User: A single tryptophan sits among the strands and loops of a site on YjbR, a Sphingobacterium protein. I have a 93-residue minibinder for that site.

Target: MLTEINAYMHLKKYISFNELADLDMSIFYFKKRPFVVMDLFNEKIYFNECGLEWLRTEKQVELPVQWIRSKYLPTKNWVGLVVDSKKDDLIKQLIDEFYLATYNMLLRN

Starting binder: MSLKRQLELAVVLFLNEVPLDSDEYVYAENGIRIKATLEKEEDGVHTFGVDVRRLTEDGESPLATGVAVHDADGRLSAVKLELDPEEERKENQ

The two are predicted to dock like this:
Amino acid sequence: MLTEINAYMHLKKYISFNELADLDMSIFYFKKRPFVVMDLFNEKIYFNECGLEWLRTEKQVELPVQWIRSKYLPTKNWVGLVVDSKKDDLIKQLIDEFYLATYNMLLRN
Amino acid sequence: MSLKRQLELAVVLFLNEVPLDSDEYVYAENGIRIKATLEKEEDGVHTFGVDVRRLTEDGESPLATGVAVHDADGRLSAVKLELDPEEERKENQ
Repeated sequence: MLTEINAYMHLKKYISFNELADLDMSIFYFKKRPFVVMDLFNEKIYFNECGLEWLRTEKQVELPVQWIRSKYLPTKNWVGLVVDSKKDDLIKQLIDEFYLATYNMLLRN
Repeated sequence: MSLKRQLELAVVLFLNEVPLDSDEYVYAENGIRIKATLEKEEDGVHTFGVDVRRLTEDGESPLATGVAVHDADGRLSAVKLELDPEEERKENQ
């Protein structure tokens, strides 16, 4: 499930990663900036909210995924998803949209 | 998700973004306070002591302590937390 999404992330230009092996987590960076955090144990993916700001202003982007809000998380800059193996294509599409938004924000400024 | 895992994730999301230009970083929102204090710097590797507390109207209570490490490239490479004994007891009930 996240294994396929993890492999998809490794194919993207400017993406590098660091593993927190004891926690079963991976941090993905767009160039030098944190972009995505994957919690491989709980099968959750967190997106940096800077890339989501454009997406949230459109109501038709209400996706059939479960968005995680936790009262203990520093969620000001991060939004989480529950990953569903039947929705891999949708999650890849979200990753592409966040990648493009991040690309435009960081590289075209 | 267990309390320990929630705190591990919170620490990761906070500390993976720090620029390593200070001996101390503090996050205090969403009902928790995370304080990371530089304890060792050797060969570009930074080791922080981490203190996590619950924030309430009446003050603070301990949640976890531990360590976080940034590697020589400045990337977060390890986080290890231990729950406060009282919180661990509550979680095991």

How does the binder sit?

Expert: Its first helix lies across the target's strands, from M25 to that tryptophan, W78. Binder loops meet the target near N18 and L73. Every structure and effect on binding here comes from computational prediction, with nothing measured. Mutations are always in the binder, and each trial is compared with the incumbent, the best design so far.

User: What does Q6R+N30M do?

Expert: Predicted binding is essentially unchanged, so the starting design stays. On the helix, R6 keeps glutamine's hydrogen bond to target S70 and adds packing against target Y72. In a loop, M30 gives up asparagine's hydrogen bond to the target's L73 backbone and only grazes the surface. Gain and loss may cancel.

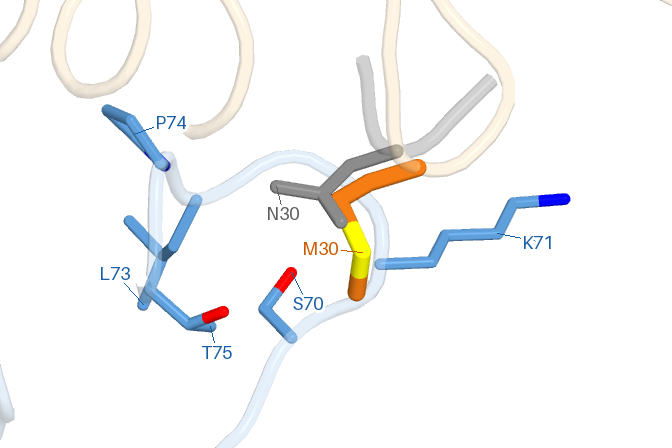
N30M near target S70, K71, L73, P74 and T75, with the old side chain gray, the new one orange and the target's residues blue. Dashes in these pictures mark polar contacts in a single prediction; the text follows the consensus of the predictions, so the two can differ.

User: And N16A+R75L?

Expert: This ranks higher and becomes the incumbent. On the helix, A16 keeps contact with target P34 but leaves I27. In a loop, L75 drops arginine's contacts with target S16 and N18, resting against Y29 and K32. Leucine plausibly suits the tyrosine ring and lysine's hydrocarbon stem. Binder V12 and L13 also gain packing on target V37 and Y46, respectively. Either mutation could be responsible.

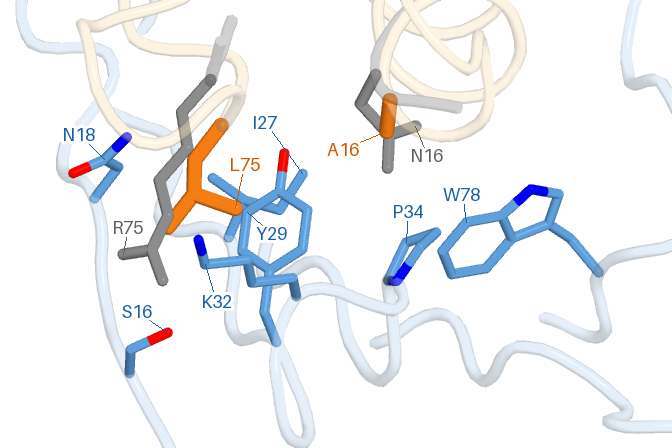
R75L and N16A with target S16, N18, I27, Y29, K32, P34 and W78.

User: What about Q6E+E8Q, both on the helix?

Expert: Predicted binding is improved, and both mutations are carried forward. Q6 rests only on target Y72, whereas E6 also packs against K71 and hydrogen-bonds to its backbone. A negative charge may be welcome beside that lysine. Q8 touches target L23 just as E8 does, though shedding a charge there could also contribute.

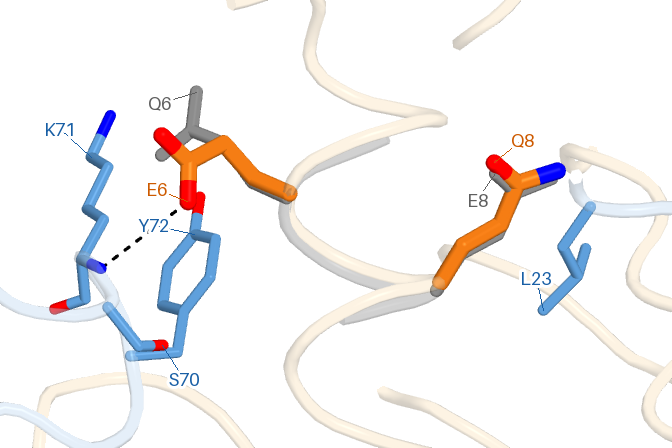
Q6E and E8Q beside target L23, S70, K71 and Y72.

User: How does L9M+V12A fare?

Expert: It ranks far lower. Both positions lie on the helix face that covers the target's hydrophobic strands. V12 reaches target L20, M25 and V37, but the smaller A12 retains only M25. M9 keeps target M25 and Y46, trading S70 for D39 and L73. Binder L13 also loses target Y46. An underfilled hydrophobic patch is a likely cause, although methionine may share the blame.

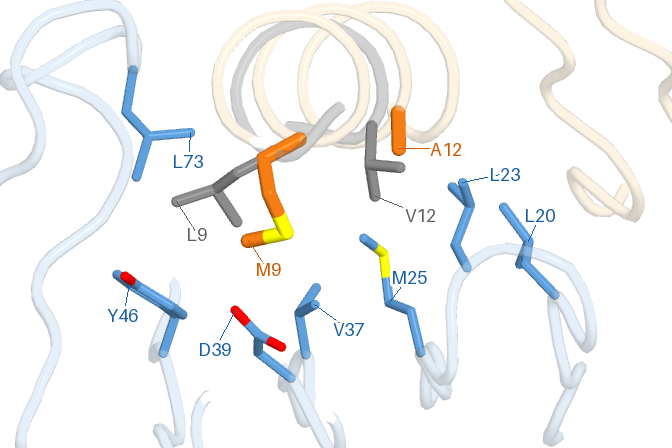
L9M and V12A against target L20, L23, M25, V37, D39, Y46 and L73.

User: What happens with E29Q+A78S, in the binder's strands?

Expert: Predicted binding is reduced. E29 merely brushes target Y72 and T75, and Q29 makes no consistent contact. Position 78 skims target L20 as either alanine or serine. Such faint contacts do not explain the drop.

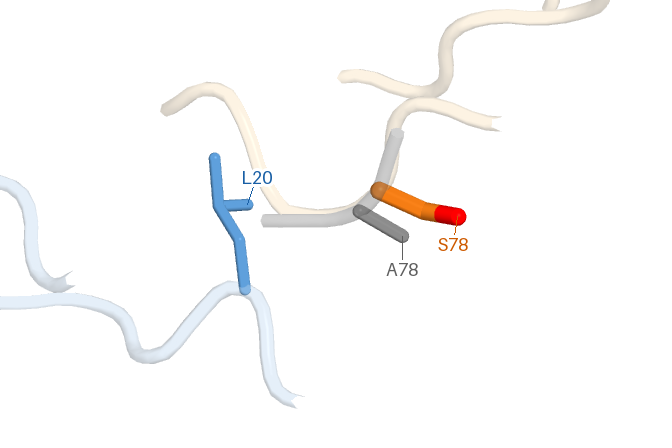
A78S next to target L20.

User: And A16V+N30F?

Expert: The ranking is about level, so the incumbent stays. V16 packs against target I27, Y29, P34 and W78, which alanine only approaches. F30 lies on target P74 and T75 but lacks asparagine's hydrogen bond to the Y72 backbone. Meanwhile, binder V12 and L13 lose target V37 and Y46, perhaps offsetting the added packing.

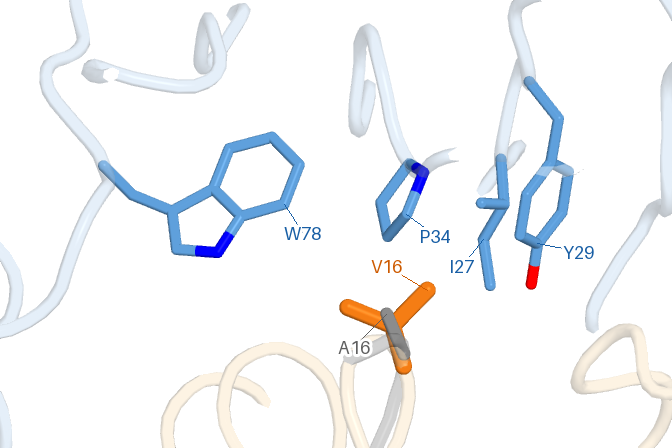
A16V among target I27, Y29, P34 and W78.

User: What does E29D+L75F give?

Expert: A design that ranks lower. The shorter D29 loses even glutamate's slight contact. F75 keeps leucine's partners, target Y29 and K32, and spreads onto S16 and N18. The ring may be a poor match for those polar residues, but its effect cannot be separated from that of D29.

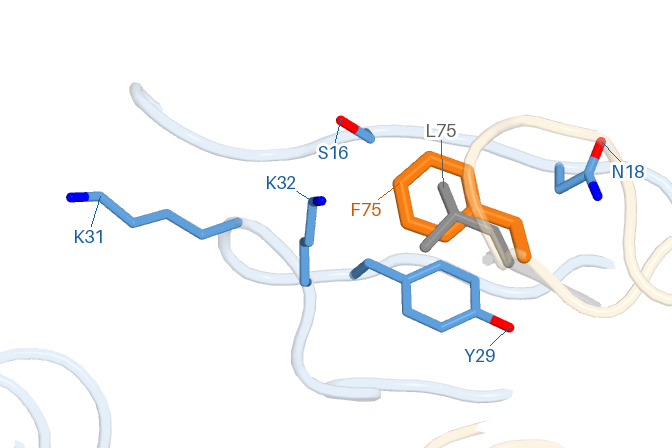
L75F with target S16, N18, Y29, K31 and K32.

User: How about D73N+L75N, in one binder loop?

Expert: The pair reduces predicted binding. D73 lies at the fringe of target K32, and neutral N73 has no lasting contact. N75 stays on target Y29 and forms a backbone hydrogen bond to N18, but leaves K32. Losing both hydrophobic cover and a nearby opposite charge at that lysine could account for it.

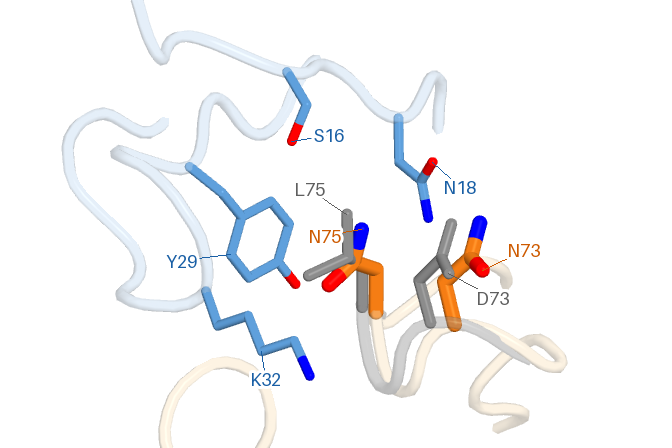
L75N and D73N near target S16, N18, Y29 and K32.

User: And L3R+R5L, at the start of the helix?

Expert: This ranks lower. R5 forms a salt bridge with target D39, hydrogen-bonds to the L23 backbone and lies against M25. L5 replaces all that with packing on target F41. R3 sits more firmly on target Y72 than leucine does, but brings positive charge close to K71. Both the lost bridge and repulsion are plausible costs.

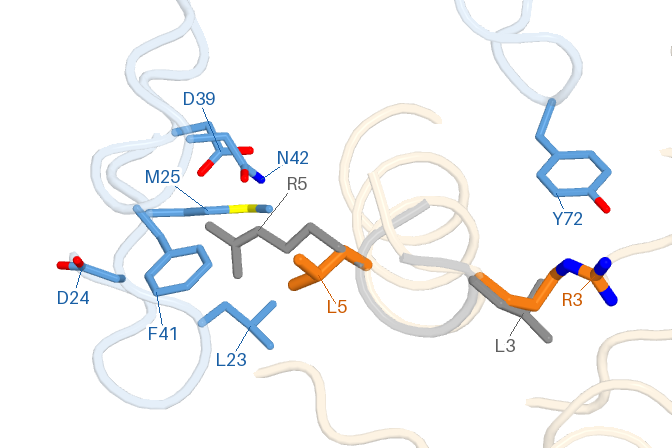
R5L and L3R with target L23, D24, M25, D39, F41, N42 and Y72.

User: What comes of L75W+A78Y?

Expert: Predicted binding is reduced. Like phenylalanine, W75 extends beyond target Y29 and K32 to S16 and N18, and binder D71 loses its hydrogen bond to N18. Y78, despite its size, only skims target L20 and D22. Bulk at 75 may disturb the loop, though neither mutation is tested alone.

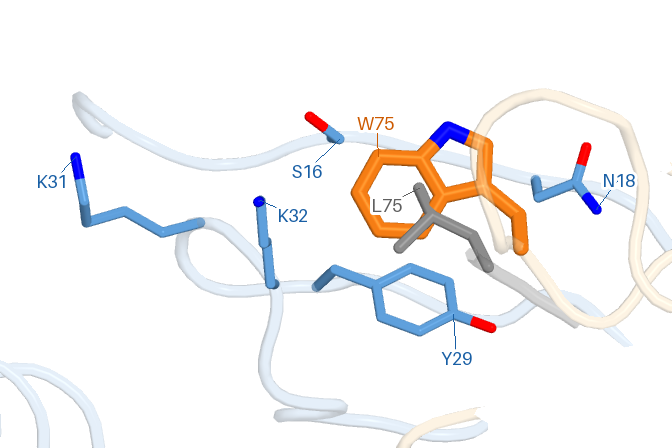
L75W beside target S16, N18, Y29, K31 and K32.

User: What about L13Y+E29N?

Expert: It falls below the incumbent in rank. On the helix, Y13 keeps leucine's packing on target V37, Y46 and W78 and adds L73 and P74, but the backbone hydrogen bond to W78 disappears. Binder V12 also loses target M25 and V37, suggesting that the ring displaces the helix. N29 only grazes target T75, yet it could matter, since every trial replacing E29 ranks lower.

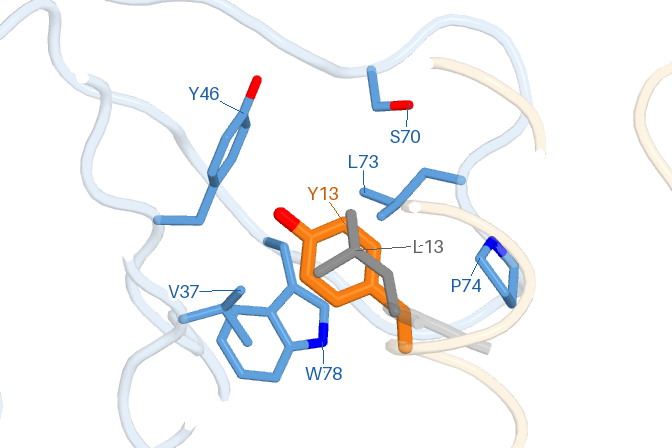
L13Y among target V37, Y46, S70, L73, P74 and W78.

User: How does V12L+V79I compare?

Expert: It ranks lower. L12 keeps target M25 and V37 but shifts from L20 to L23. In a binder strand, I79 adds target L20 to valine's contact with L23. Farther along the helix, L13 loses target Y46, and E17 loses N48 and W78. The extra bulk may alter how the helix seats.

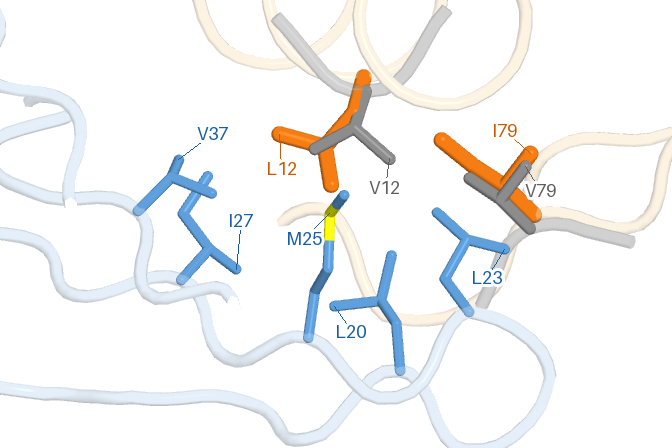
V12L and V79I against target L20, L23, M25, I27 and V37.

User: And R5E+E6T?

Expert: Predicted binding is reduced. E5 loses arginine's hold on target L23, M25 and D39, and hovers near F41 and N42. Glutamate cannot form a salt bridge with aspartate and may be repelled. T6 retains target Y72 but loses both packing and hydrogen bonding to K71. Either loss could matter.

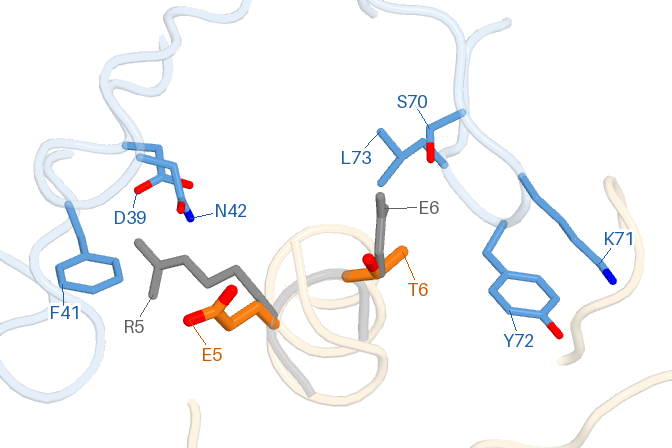
R5E and E6T near target D39, F41, N42, S70, K71, Y72 and L73.

User: What does L9F+L76F do?

Expert: It ranks lower, although both residues keep their partners. F9 still meets target M25, Y46 and S70. In the loop, F76 preserves the backbone hydrogen bonds to target N18 and Y29 and the packing on I27, adding L20. However, binder R5 and V12 both lose target M25, and V12 loses V37. The rings may prop their neighbours away from the surface.

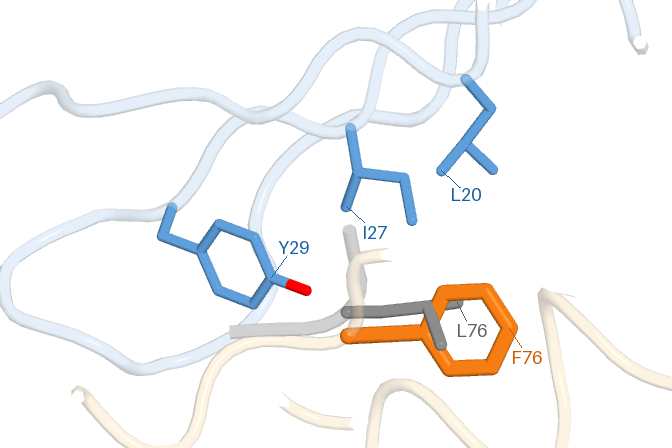
L76F with target L20, I27 and Y29.

User: How about M1T+L76H?

Expert: Predicted binding is sharply reduced. L76 covers target I27 while its backbone bonds to N18 and Y29. H76 loses all of this, only just reaching N18. At the binder's tip, T1 loses methionine's contact with target N42, and helix residues L9 and V12 change partners too. I suspect the more polar histidine unseats the loop, but T1 is not ruled out.

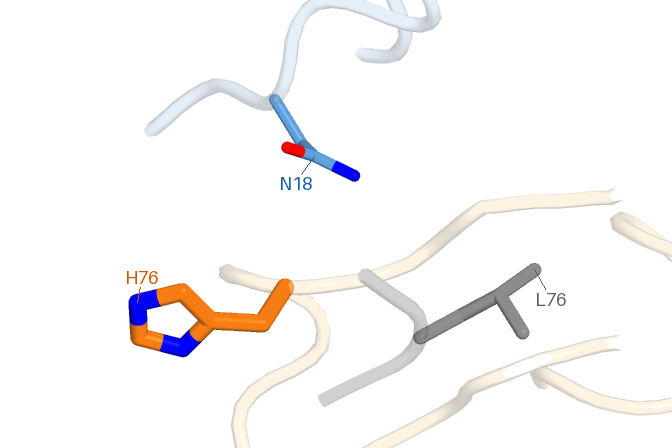
L76H near target N18, with the old binder laid onto the new pose.

User: And E17F+K80F?

Expert: This design ranks lower. On the helix, E17 packs against target P34, N77 and W78 and hydrogen-bonds to N48 and N77. F17 keeps the packing, but its ring cannot make those bonds. On a strand, F80 presses against target D22, which lysine only brushes. Both mutations put hydrophobic rings against polar groups, a probable mismatch.

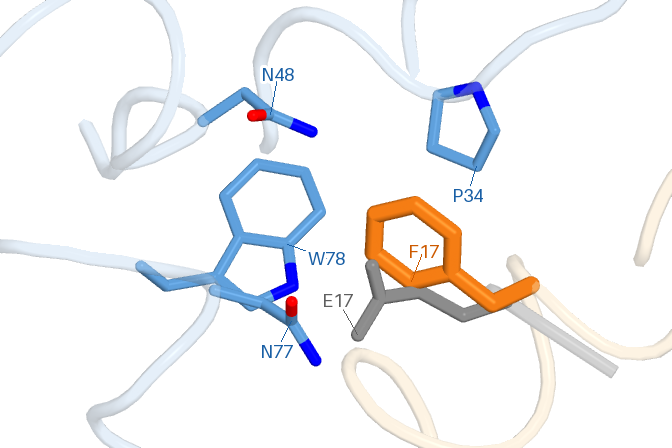
E17F with target P34, N48, N77 and W78.

User: What about E17F+L75E?

Expert: It ranks far lower. F17 again keeps its packing but loses the hydrogen bonds to target N48 and N77. E75 gains a hydrogen bond to target S16 and stays on Y29, yet leaves K32 despite their opposite charges. The drop is larger than with E17F+K80F, suggesting that E75 costs more than F80.

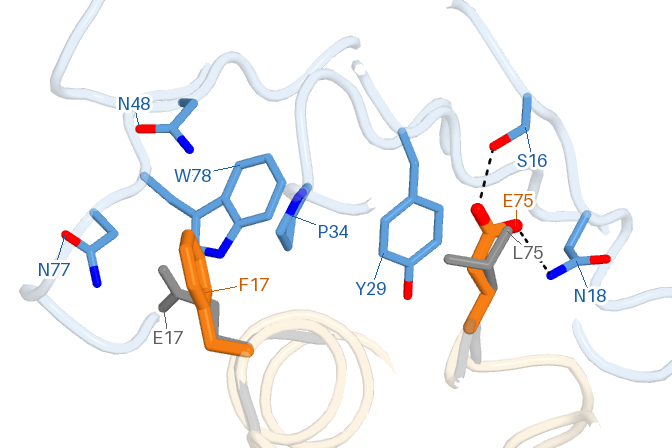
E17F and L75E with target S16, N18, Y29, P34, N48, N77 and W78.

User: Which design is best overall?

Expert: The one carrying Q6E+E8Q+N16A+R75L. It ranks far higher than the start, and its interface is predicted with confidence.

Final binder: MSLKRELQLAVVLFLAEVPLDSDEYVYAENGIRIKATLEKEEDGVHTFGVDVRRLTEDGESPLATGVAVHDADGLLSAVKLELDPEEERKENQ

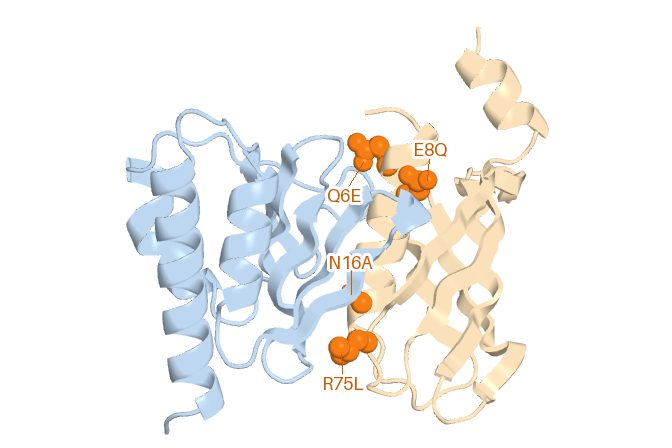
The whole final complex, with the target pale blue, the binder pale orange and side chains that differ from the start as orange spheres.

User: So what does this target want from a binder?

Expert: Every trial pairs mutations, so preferences at single positions are inferences. The predictions favor moderately sized aliphatic residues over the target's hydrophobic strands: binder L9, V12 and L13 covering target L20, M25, V37, Y46 and W78. Designs that shrink or enlarge these rank lower.

Around that core, they favor matched polar groups: binder R5 bridging to target D39, E6 beside target K71, and E17 bonding to target N48 and N77. Neutral Q8 and small A16 belong to the higher-ranking pairs, while position 30 appears tolerant.

In the binder's loop, they favor leucine at both 75 and 76, covering target I27, Y29 and K32, with the backbone of 76 bonded to target N18 and Y29. Keeping binder E29 also looks prudent, although its contacts do not say why.

They disfavor aromatic rings at binder positions 9, 13, 17, 75 and 76, polar replacements for the loop leucines, and loss of the arginine at 5. Added contacts often bring no predicted gain when the helix loses its existing packing.